# Mutations in an antibody Fv designed against a Sphingobium STAS/SEC14 domain-containing protein

Target, a STAS/SEC14 domain-containing protein from Sphingobium: MDKFDIVTEPAYKLIRATLSGFFDGATVAQFGRAVQMASAGMGCQSGEHLLLVDTTRCALQAQDVVGAFQALITDSPLKSKRIAIVTGSSLSRMQVRRILVRDQAMMFDNAADAEQWVLTGTLGAQAA

Starting Fv, numbered sequentially along each chain: VH: DVQLQESGPGLVKPSQSLSLTCSVTGYSIAKGDLLNWIRQFPGNKLEWMGYILDKDIPVYNPSLKNRVSITRDTSKNQFFLKLNSVTAEDTARYYCTRYVRGPTYWGQGTLVTVSA VL: DIVMTQSQKFMSTSVGDRVSITCKASQNVSSDVAWYQQKPGQSPKLLIYSASKRHTGVPDRFTGSGSGTDFTLTINNMKSEDLADYFCQQKYSRPRTFGAGTKLELK

Co-folded model of the target and the binder:
Amino acid sequence: MDKFDIVTEPAYKLIRATLSGFFDGATVAQFGRAVQMASAGMGCQSGEHLLLVDTTRCALQAQDVVGAFQALITDSPLKSKRIAIVTGSSLSRMQVRRILVRDQAMMFDNAADAEQWVLTGTLGAQAA
Amino acid sequence: DVQLQESGPGLVKPSQSLSLTCSVTGYSIAKGDLLNWIRQFPGNKLEWMGYILDKDIPVYNPSLKNRVSITRDTSKNQFFLKLNSVTAEDTARYYCTRYVRGPTYWGQGTLVTVSA
Amino acid sequence: DIVMTQSQKFMSTSVGDRVSITCKASQNVSSDVAWYQQKPGQSPKLLIYSASKRHTGVPDRFTGSGSGTDFTLTINNMKSEDLADYFCQQKYSRPRTFGAGTKLELK
């Protein structure tokens, strides 16, 4: 069973990722490269692609895996314009919060809000 | 409270375009809530057609291909549906809806019949 | 497209009964499911969102449960005013799809 799945929507420069189960460092690296290839495949330069990541099917990750995800966010050559993370539990939110070390990254408890924000940079009424 | 009201022609001829207006009261659409069009066919099947986001970013159901256009006019507090090249299969009750971070609020719906 | 299946098209019930309406998603949709009530000649009315959160003004006899692929709307102490069509909808993935509906009828 794949640990991640990636789909692109080039019209929005959007990368959608679904993560599942437990990751190790090698799988985190594979995921990072797949995101970079998807961004390049859409013709994006750094700061242009949008990234929406569904982690609702993930288990809690080991501390070194959390660190590996942090490194992907900070070190990837093609930076995301915005990163939206969908989380399922309060414990997974704590790990995701540690991963999200960038201004343009936010966490959500449902896919609809995540999609709205990643596409626009706002959440409607809350933004006003 | 917030109300949504659909309006437009009830009868449209095949191959023409269907155009509907949703008038919103009690909420300024400039605040950027997610605004949808949904239709209900004879036999009760519901189909999401698309929505428009803040900054006028539309998102469409792929099944409608390039036939659909959703726009808004924040100065009139209205948003719009245009569906091109209609056939009898587009006969339905059309609803505008507003998604507010979980809850969805529906208009009353307007029946559009596509007939020669 | 994610298919939302309501396997019971019609359900016969009586006032006072406990009624459970099911909805099965063809893929995991997390908890991103809403339930709507529709009476003849009216628009759908939101009952439940996020699988289990009751919308404001909805009587507490309506409850929603489930996550992933299996979802249930339960009506405890069914009343004559609850006779209607009931639809589920997933908001996890585009296009946002609806079940075909379940109609509650009196025995």
């Amino acid at each position: 069973m794949d640990k991640f799945d990636i789909v692109t929507e080039p019209a929005y420069k959007l990368i959608r990722a679904t993560l599942s189960g437990f990751f190790d460092g090698a799988t985190v690296a594979q995921f990072g490269r797949a995101v970079q290839m998807a961004s390049a495949g859409m013709g994006c330069q750094s700061g242009e692609h949008l990234l929406l990541v569904d982690t609702t099917r993930c288990a809690l990750q080991a501390q070194d895996v959390v660190g590996a995800f942090q490194a992907l966010i900070t070190d990837s050559p093609l930076k995301s314009k915005r990163i939206a993370i969908v989380t399922g539990s309060s414990l997974s939110r704590m790990q995701v919060r540690r991963i999200l070390v960038r201004d343009q990254a936010m966490m959500f408890d449902n896919a609809a809000d995540a999609e709205q924000w990643v596409l626009t940079g706002t959440l409607g009424a809350q933004a006003a | 409270d917030v109300q949504l009201q659909e309006s437009g022609p009830g009868l449209v001829k095949p191959s023409q375009s269907l155009s509907l207006t949703c008038s919103v009261t009690g909420y300024s659409i400039a605040k950027g809530d997610l605004l949808n069009w949904i239709r209900q066919f004879p036999g009760n099947k519901l189909e999401w057609m698309g929505y428009i986001l803040d900054k006028d970013i539309p998102v469409y159901n792929p099944s409608l291909k390039n036939r659909v256009s959703i726009t808004r006019d924040t100065s009139k507090n209205q948003f719009f549906l245009k569906l091109n090249s209609v056939t009898a299969e587009d006969t339905a009750r059309y609803y505008c809806t507003r998604y507010v971070r979980g809850p969805t609020y529906w208009g009353q719906g307007t029946l559009v019949t596509v007939s020669a | 497209d994610i298919v939302m299946t309501q396997s019971q098209k019609f359900m016969s019930t009586s006032v006072g009964d406990r009624v459970s309406i099911t909805c099965k998603a063809s893929q995991n949709v997390s908890s991103d499911v809403a339930w709507y009530q529709q009476k003849p000649g009216q628009s759908p009315k939101l009952l439940i969102y996020s699988a289990s959160k009751r919308h404001t003004g909805v009587p507490d006899r309506f409850t929603g449960s489930g996550s992933g692929t299996d979802f249930t709307l339960t009506i405890n102490n069914m009343k004559s005013e609850d006779l209607a069509d009931y639809f589920c909808q997933q908001k996890y993935s585009r296009p946002r799809t609806f079940g075909a509906g379940t109609k509650l009828e009196l025995k």

All structures and effects on binding described here are computed, not measured.

## Contacts near target Y12, Q116 and D109

In round 1, when heavy-chain P58A is applied, the predicted hold on the target strengthens. The CDR-H2 proline makes a backbone hydrogen bond to target Y12, whereas alanine only grazes that residue. Elsewhere, light-chain S30 settles against target T56, and light-chain K53 forms a salt bridge with target D109. Removing the rigid ring may let the Fv seat differently. P58A is carried forward.

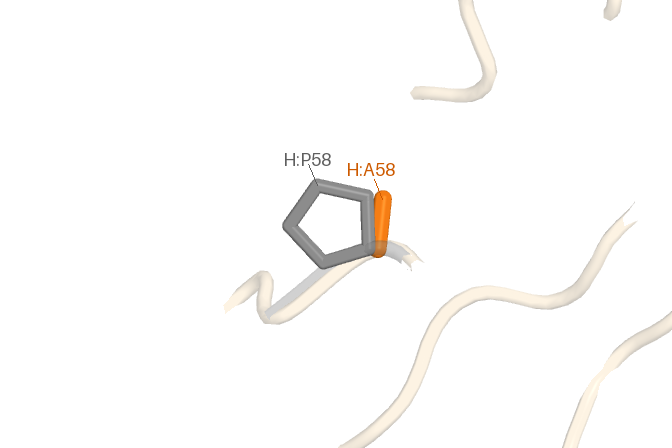
Heavy-chain P58A, with the old side chain in gray and the new in orange; target residues, blue in the close-ups, are too distant to be drawn here. Throughout, dashed lines are the polar contacts of just the one model drawn; the text follows the consensus of the predictions, so the two can differ.

Round 2 tests heavy-chain L34N, and predicted affinity roughly matches the best design so far. Both leucine and asparagine at this CDR-H1 position only brush target Q116. Heavy-chain V100 gains contact with target Q126 while light-chain S30 leaves target T56, changes that may offset each other. Leucine stays.

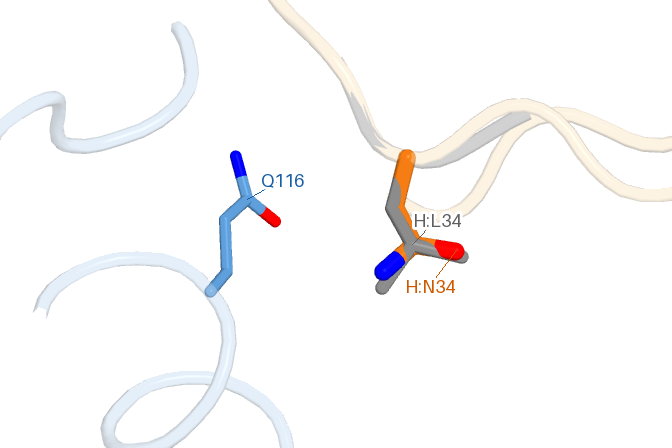
Heavy-chain L34N beside target Q116.

With light-chain K53Y in round 3, predicted binding weakens sharply. The CDR-L2 lysine pairs with target D109, but tyrosine finds no lasting contact. A neutral, bulky ring seems a poor substitute for a flexible cation beside this acidic loop residue, and the mutation is dropped.

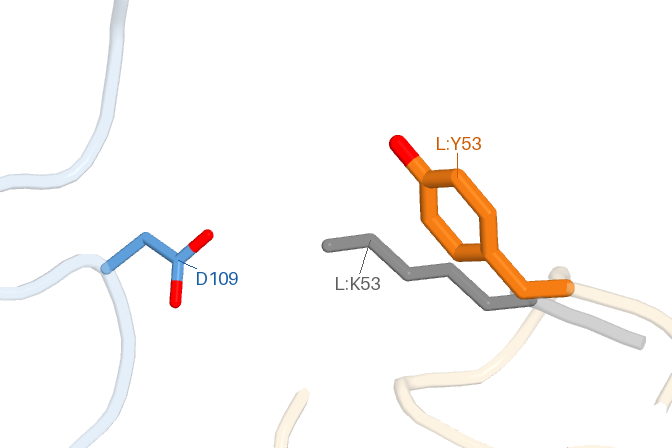
Light-chain K53Y beside target D109.

## Heavy-chain loops along the target helix

Introduced into the best design so far in round 4, heavy-chain L53R produces a large loss in predicted binding. The CDR-H2 leucine rests against target Q116, L119 and T120, and the arginine variant cannot be placed reliably. This uncharged stretch of helix probably suits a compact hydrophobic group better than a long, charged one. Leucine is retained.

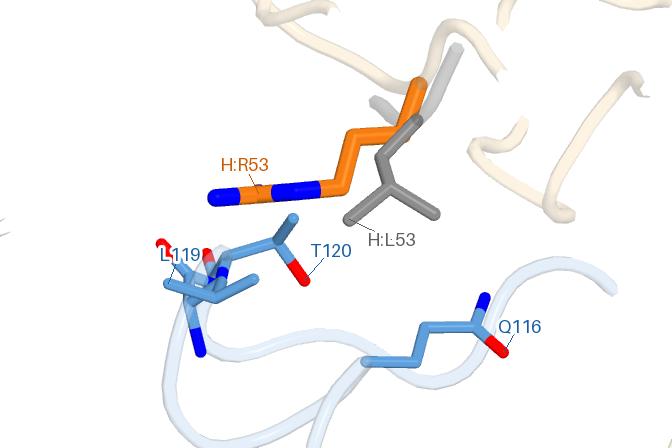
Heavy-chain L53R, overlaid on the earlier design's pose, with target Q116, L119 and T120.

Round 5 compares heavy-chain G32Y with the best design so far, and it is predicted to be much weaker. The CDR-H1 glycine hydrogen-bonds to target Q116 through its backbone; with tyrosine, the binding pose is uncertain. The ring may crowd this close approach, or the loop may need a backbone shape that favors glycine. The mutation is discarded.

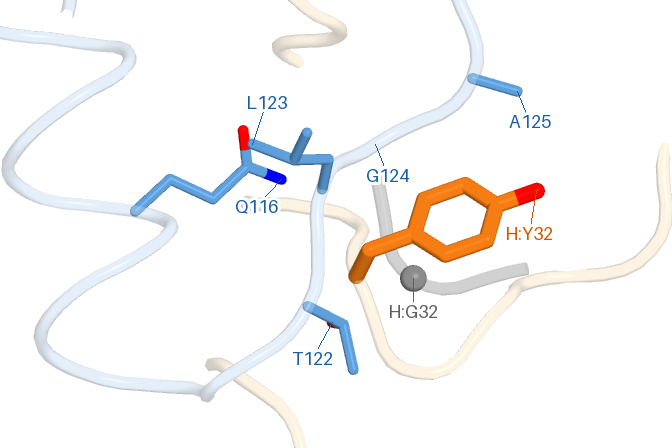
Heavy-chain G32Y with target Q116 and T122 to A125.

Taken on its own in round 6, heavy-chain Y99M appears to disfavor binding strongly in the model. The CDR-H3 tyrosine lies against target A112 and hydrogen-bonds to target D113. Methionine has neither ring nor hydroxyl and keeps no stable contact. New contacts elsewhere, including heavy-chain P103 with target A127, evidently do not compensate, so tyrosine remains.

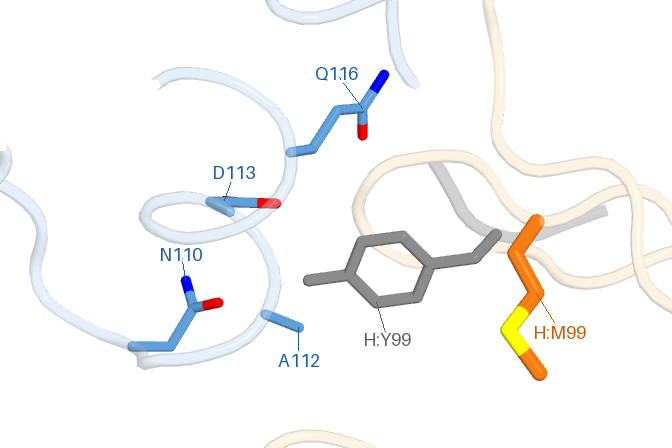
Heavy-chain Y99M with target N110, A112, D113 and Q116.

When heavy-chain K55R and R101Y are applied together in round 7, binding is expected to weaken greatly. K55 in CDR-H2 hydrogen-bonds to the backbone of target T120, and R101 in CDR-H3 leans on target L123. The double mutant has no dependable pose, and the loss cannot be assigned to either mutation. Neither is kept.

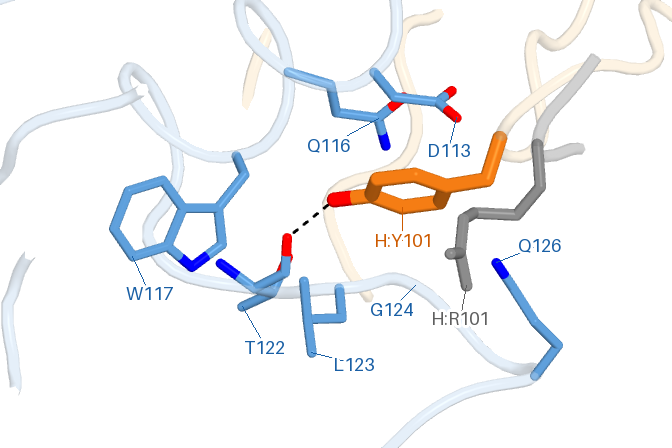
Heavy-chain R101Y with target D113, Q116, W117, T122, L123, G124 and Q126.

## CDR-L3 beside target A111 and A112

Round 8 tests light-chain K91D, and predicted affinity falls far below the best design so far. The lysine only skims target A111 and A112, yet the aspartate variant cannot be positioned with confidence. Charge reversal may be costly near a helix that carries target D113 and E115. The mutation is rejected.

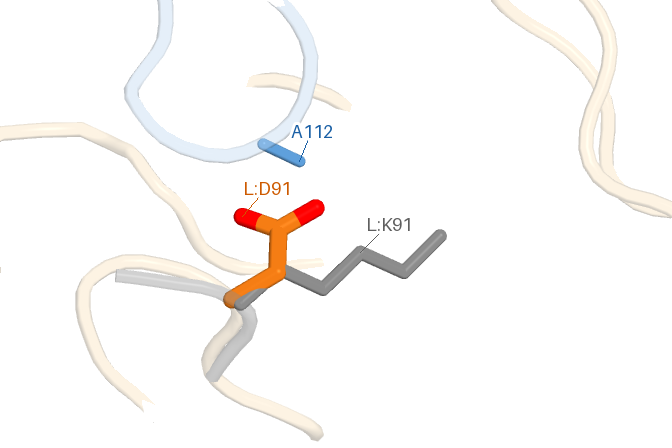
Light-chain K91D, overlaid on the earlier design's pose, with target A112.

With light-chain K91G in round 9, predicted binding weakens, though less severely. Glycine stays marginally in touch with the same alanines, and heavy-chain I57 gains contact with target L119. The contacts do not explain the loss. Both substitutions would fit a role for lysine in supplying positive charge or supporting the loop, and it stays.

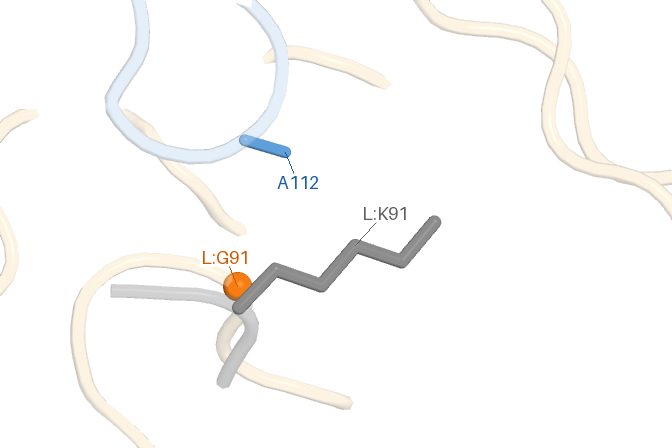
Light-chain K91G beside target A112.

## CDR-H1 and CDR-H2 at the end of the target helix

Introduced in round 10, heavy-chain K55N produces a loss in predicted binding. Lysine's hydrogen bond to the backbone of target T120 gives way to one with the backbone of target L119, and asparagine rests against T120. Some contacts form elsewhere, but heavy-chain D33 loses its bond to target A125, and heavy-chain L53 leaves target Q116. The shorter side chain may shift the surrounding loops. Lysine is retained.

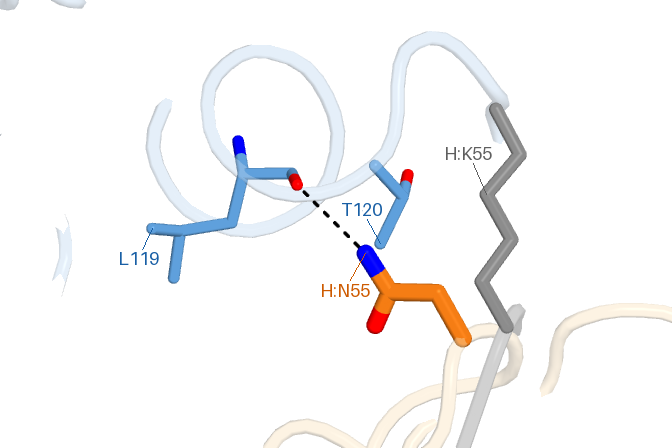
Heavy-chain K55N with target L119 and T120.

In round 11, heavy-chain G32L is predicted to be much weaker than the best design so far. As with tyrosine, no reliable pose emerges in place of the one in which glycine bonds to target Q116. Aliphatic and aromatic bulk both fare poorly, suggesting a need for glycine's small size or backbone freedom. Glycine stays.

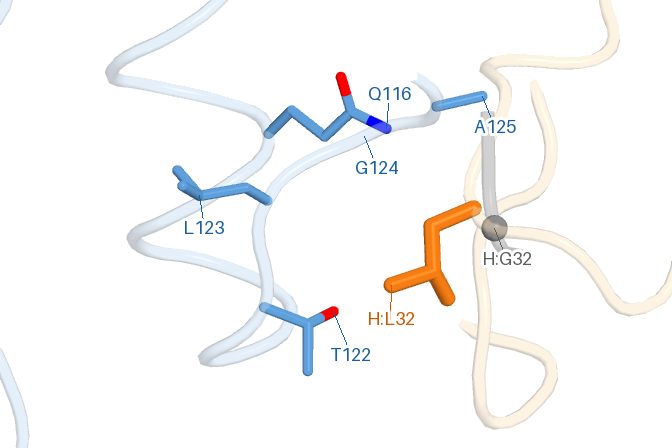
Heavy-chain G32L with target Q116 and T122 to A125.

Taken on its own in round 12, heavy-chain L34D appears to disfavor binding in the model. Aspartate, like leucine, scarcely reaches target Q116, although heavy-chain R101 gains contacts with target D113, G124 and Q126. Since the similarly shaped asparagine is tolerated, the negative charge is the likely liability. The mutation is set aside.

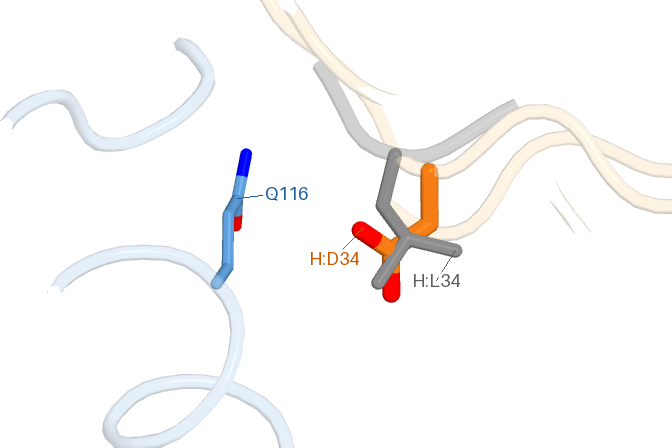
Heavy-chain L34D beside target Q116.

When heavy-chain D33N is applied in round 13, the modelled interaction weakens greatly. The CDR-H1 aspartate hydrogen-bonds to the backbone of target A125, while the asparagine variant has no well-defined pose. Size hardly changes, so the carboxylate may matter, either as an acceptor or in organizing the binder's loops. Aspartate remains.

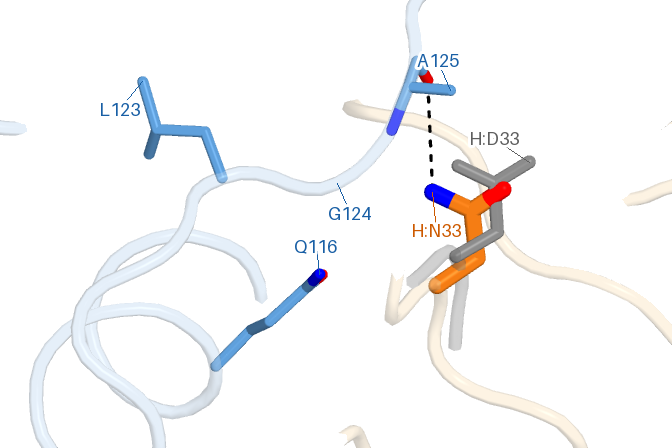
Heavy-chain D33N with target Q116, L123, G124 and A125.

Round 14 tests heavy-chain K55G, and predicted affinity drops far below the best design so far. Glycine has no side chain to reach the backbone of target T120, and the pose becomes uncertain. Together with the milder loss for asparagine, this suggests that the helix end favors a long hydrogen-bond donor. The mutation is not kept.

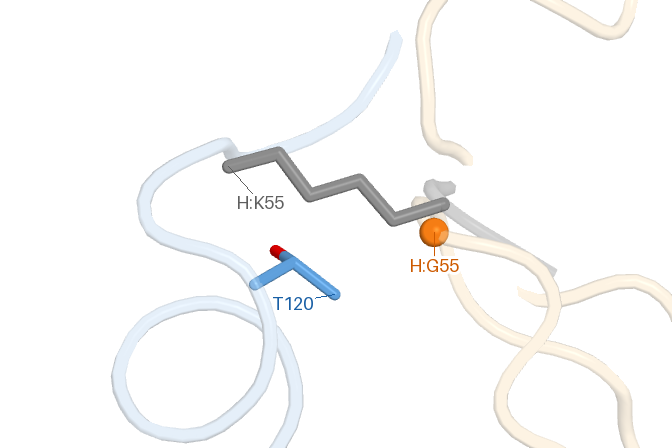
Heavy-chain K55G, overlaid on the earlier design's pose, with target T120.

## Contacts near target Q116 and D54 to R57

With heavy-chain L34V and light-chain N28I together in round 15, predicted binding improves. Valine sits against target Q116, which leucine hardly reaches. In CDR-L1, isoleucine keeps asparagine's contact with target R57 but not its backbone hydrogen bond. Heavy-chain R101 gains contact with target G124 and Q126.

Light-chain S30 slips from target T56, while heavy-chain D33 and light-chain K53 lose their bonds to target A125 and D109, so those bonds alone may not explain the earlier losses. Better nonpolar fit could underlie the gain, but neither mutation can be credited separately. Both are carried forward.

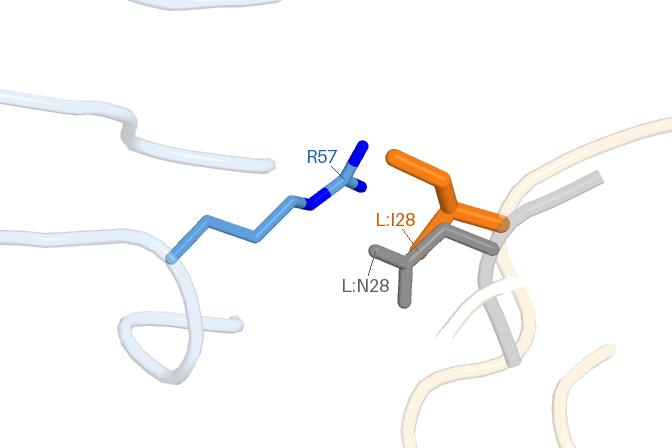
Light-chain N28I beside target R57.

Introduced into the best design so far in round 16, light-chain S30N produces a gain in predicted binding. The CDR-L1 serine is only just within reach of target T56. Asparagine lies against it and hydrogen-bonds to both T56 and target D54, while light-chain Y92 gains contact with target A111. The longer amide, both donor and acceptor, seems to span the gap to this polar patch. S30N is carried forward.

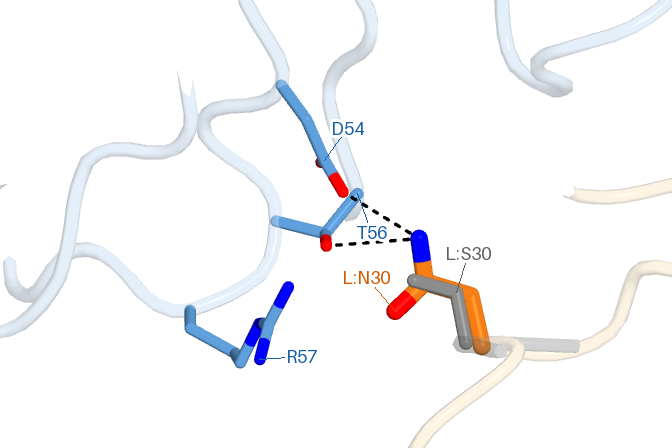
Light-chain S30N with target D54, T56 and R57.

In round 17, light-chain Y92R is predicted to be about equivalent to the best design so far. The CDR-L3 tyrosine hydrogen-bonds to target D54 and lies against it and target A111. Arginine instead forms a salt bridge with D54 and a hydrogen bond to target T18. These polar contacts plausibly balance the lost ring packing. Tyrosine stays.

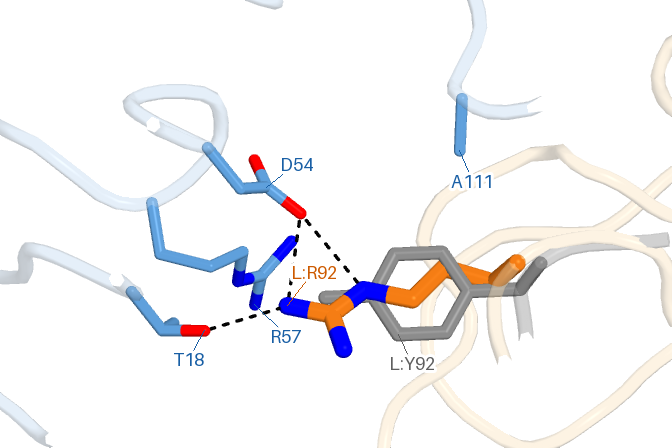
Light-chain Y92R with target T18, D54, R57 and A111.

## The resulting interface

The best design overall comes from round 16 and carries heavy-chain L34V and P58A with light-chain N28I and S30N. It is predicted to bind far better than the starting Fv, with a confidently modelled interface. That model again shows the light-chain K53 salt bridge to target D109 and a backbone bond from heavy-chain position 58 to target Y12.

Final Fv: VH: DVQLQESGPGLVKPSQSLSLTCSVTGYSIAKGDVLNWIRQFPGNKLEWMGYILDKDIAVYNPSLKNRVSITRDTSKNQFFLKLNSVTAEDTARYYCTRYVRGPTYWGQGTLVTVSA VL: DIVMTQSQKFMSTSVGDRVSITCKASQIVNSDVAWYQQKPGQSPKLLIYSASKRHTGVPDRFTGSGSGTDFTLTINNMKSEDLADYFCQQKYSRPRTFGAGTKLELK

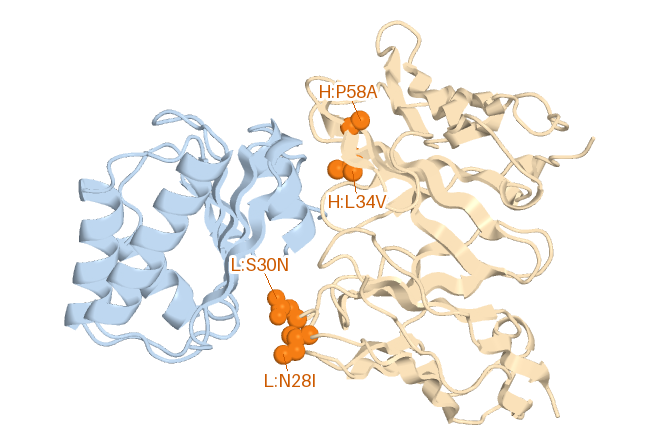
The whole final complex, with the target in pale blue, the binder in pale orange and side chains that differ from the start as orange spheres.

Along the target helix from A111 to T120, the predictions favor glycine at heavy-chain 32 near Q116, hydrophobic leucine at heavy-chain 53 against L119 and T120, lysine at heavy-chain 55 for the T120 backbone, and tyrosine at heavy-chain 99 for A112 and D113. They also favor keeping heavy-chain D33 and light-chain K91, although neither makes a firm contact in the final model.

The target's acidic residues are largely met by cations: D109 by light-chain K53, D113 by heavy-chain R101, and E9 and E115 by light-chain R94, with light-chain R96 also at E115. These arginines are not tested individually. Around target D54 and T56, the predictions favor an amide at light-chain 30 and accept tyrosine or arginine at light-chain 92. They prefer alanine to proline at heavy-chain 58, and support heavy-chain V34 and light-chain I28 as a pair.

The predictions disfavor bulk at heavy-chain 32, arginine at heavy-chain 53, shortening heavy-chain K55, replacing heavy-chain Y99 with methionine, removing the charge of heavy-chain D33 or light-chain K53 or K91, and placing aspartate at heavy-chain 34 or light-chain 91.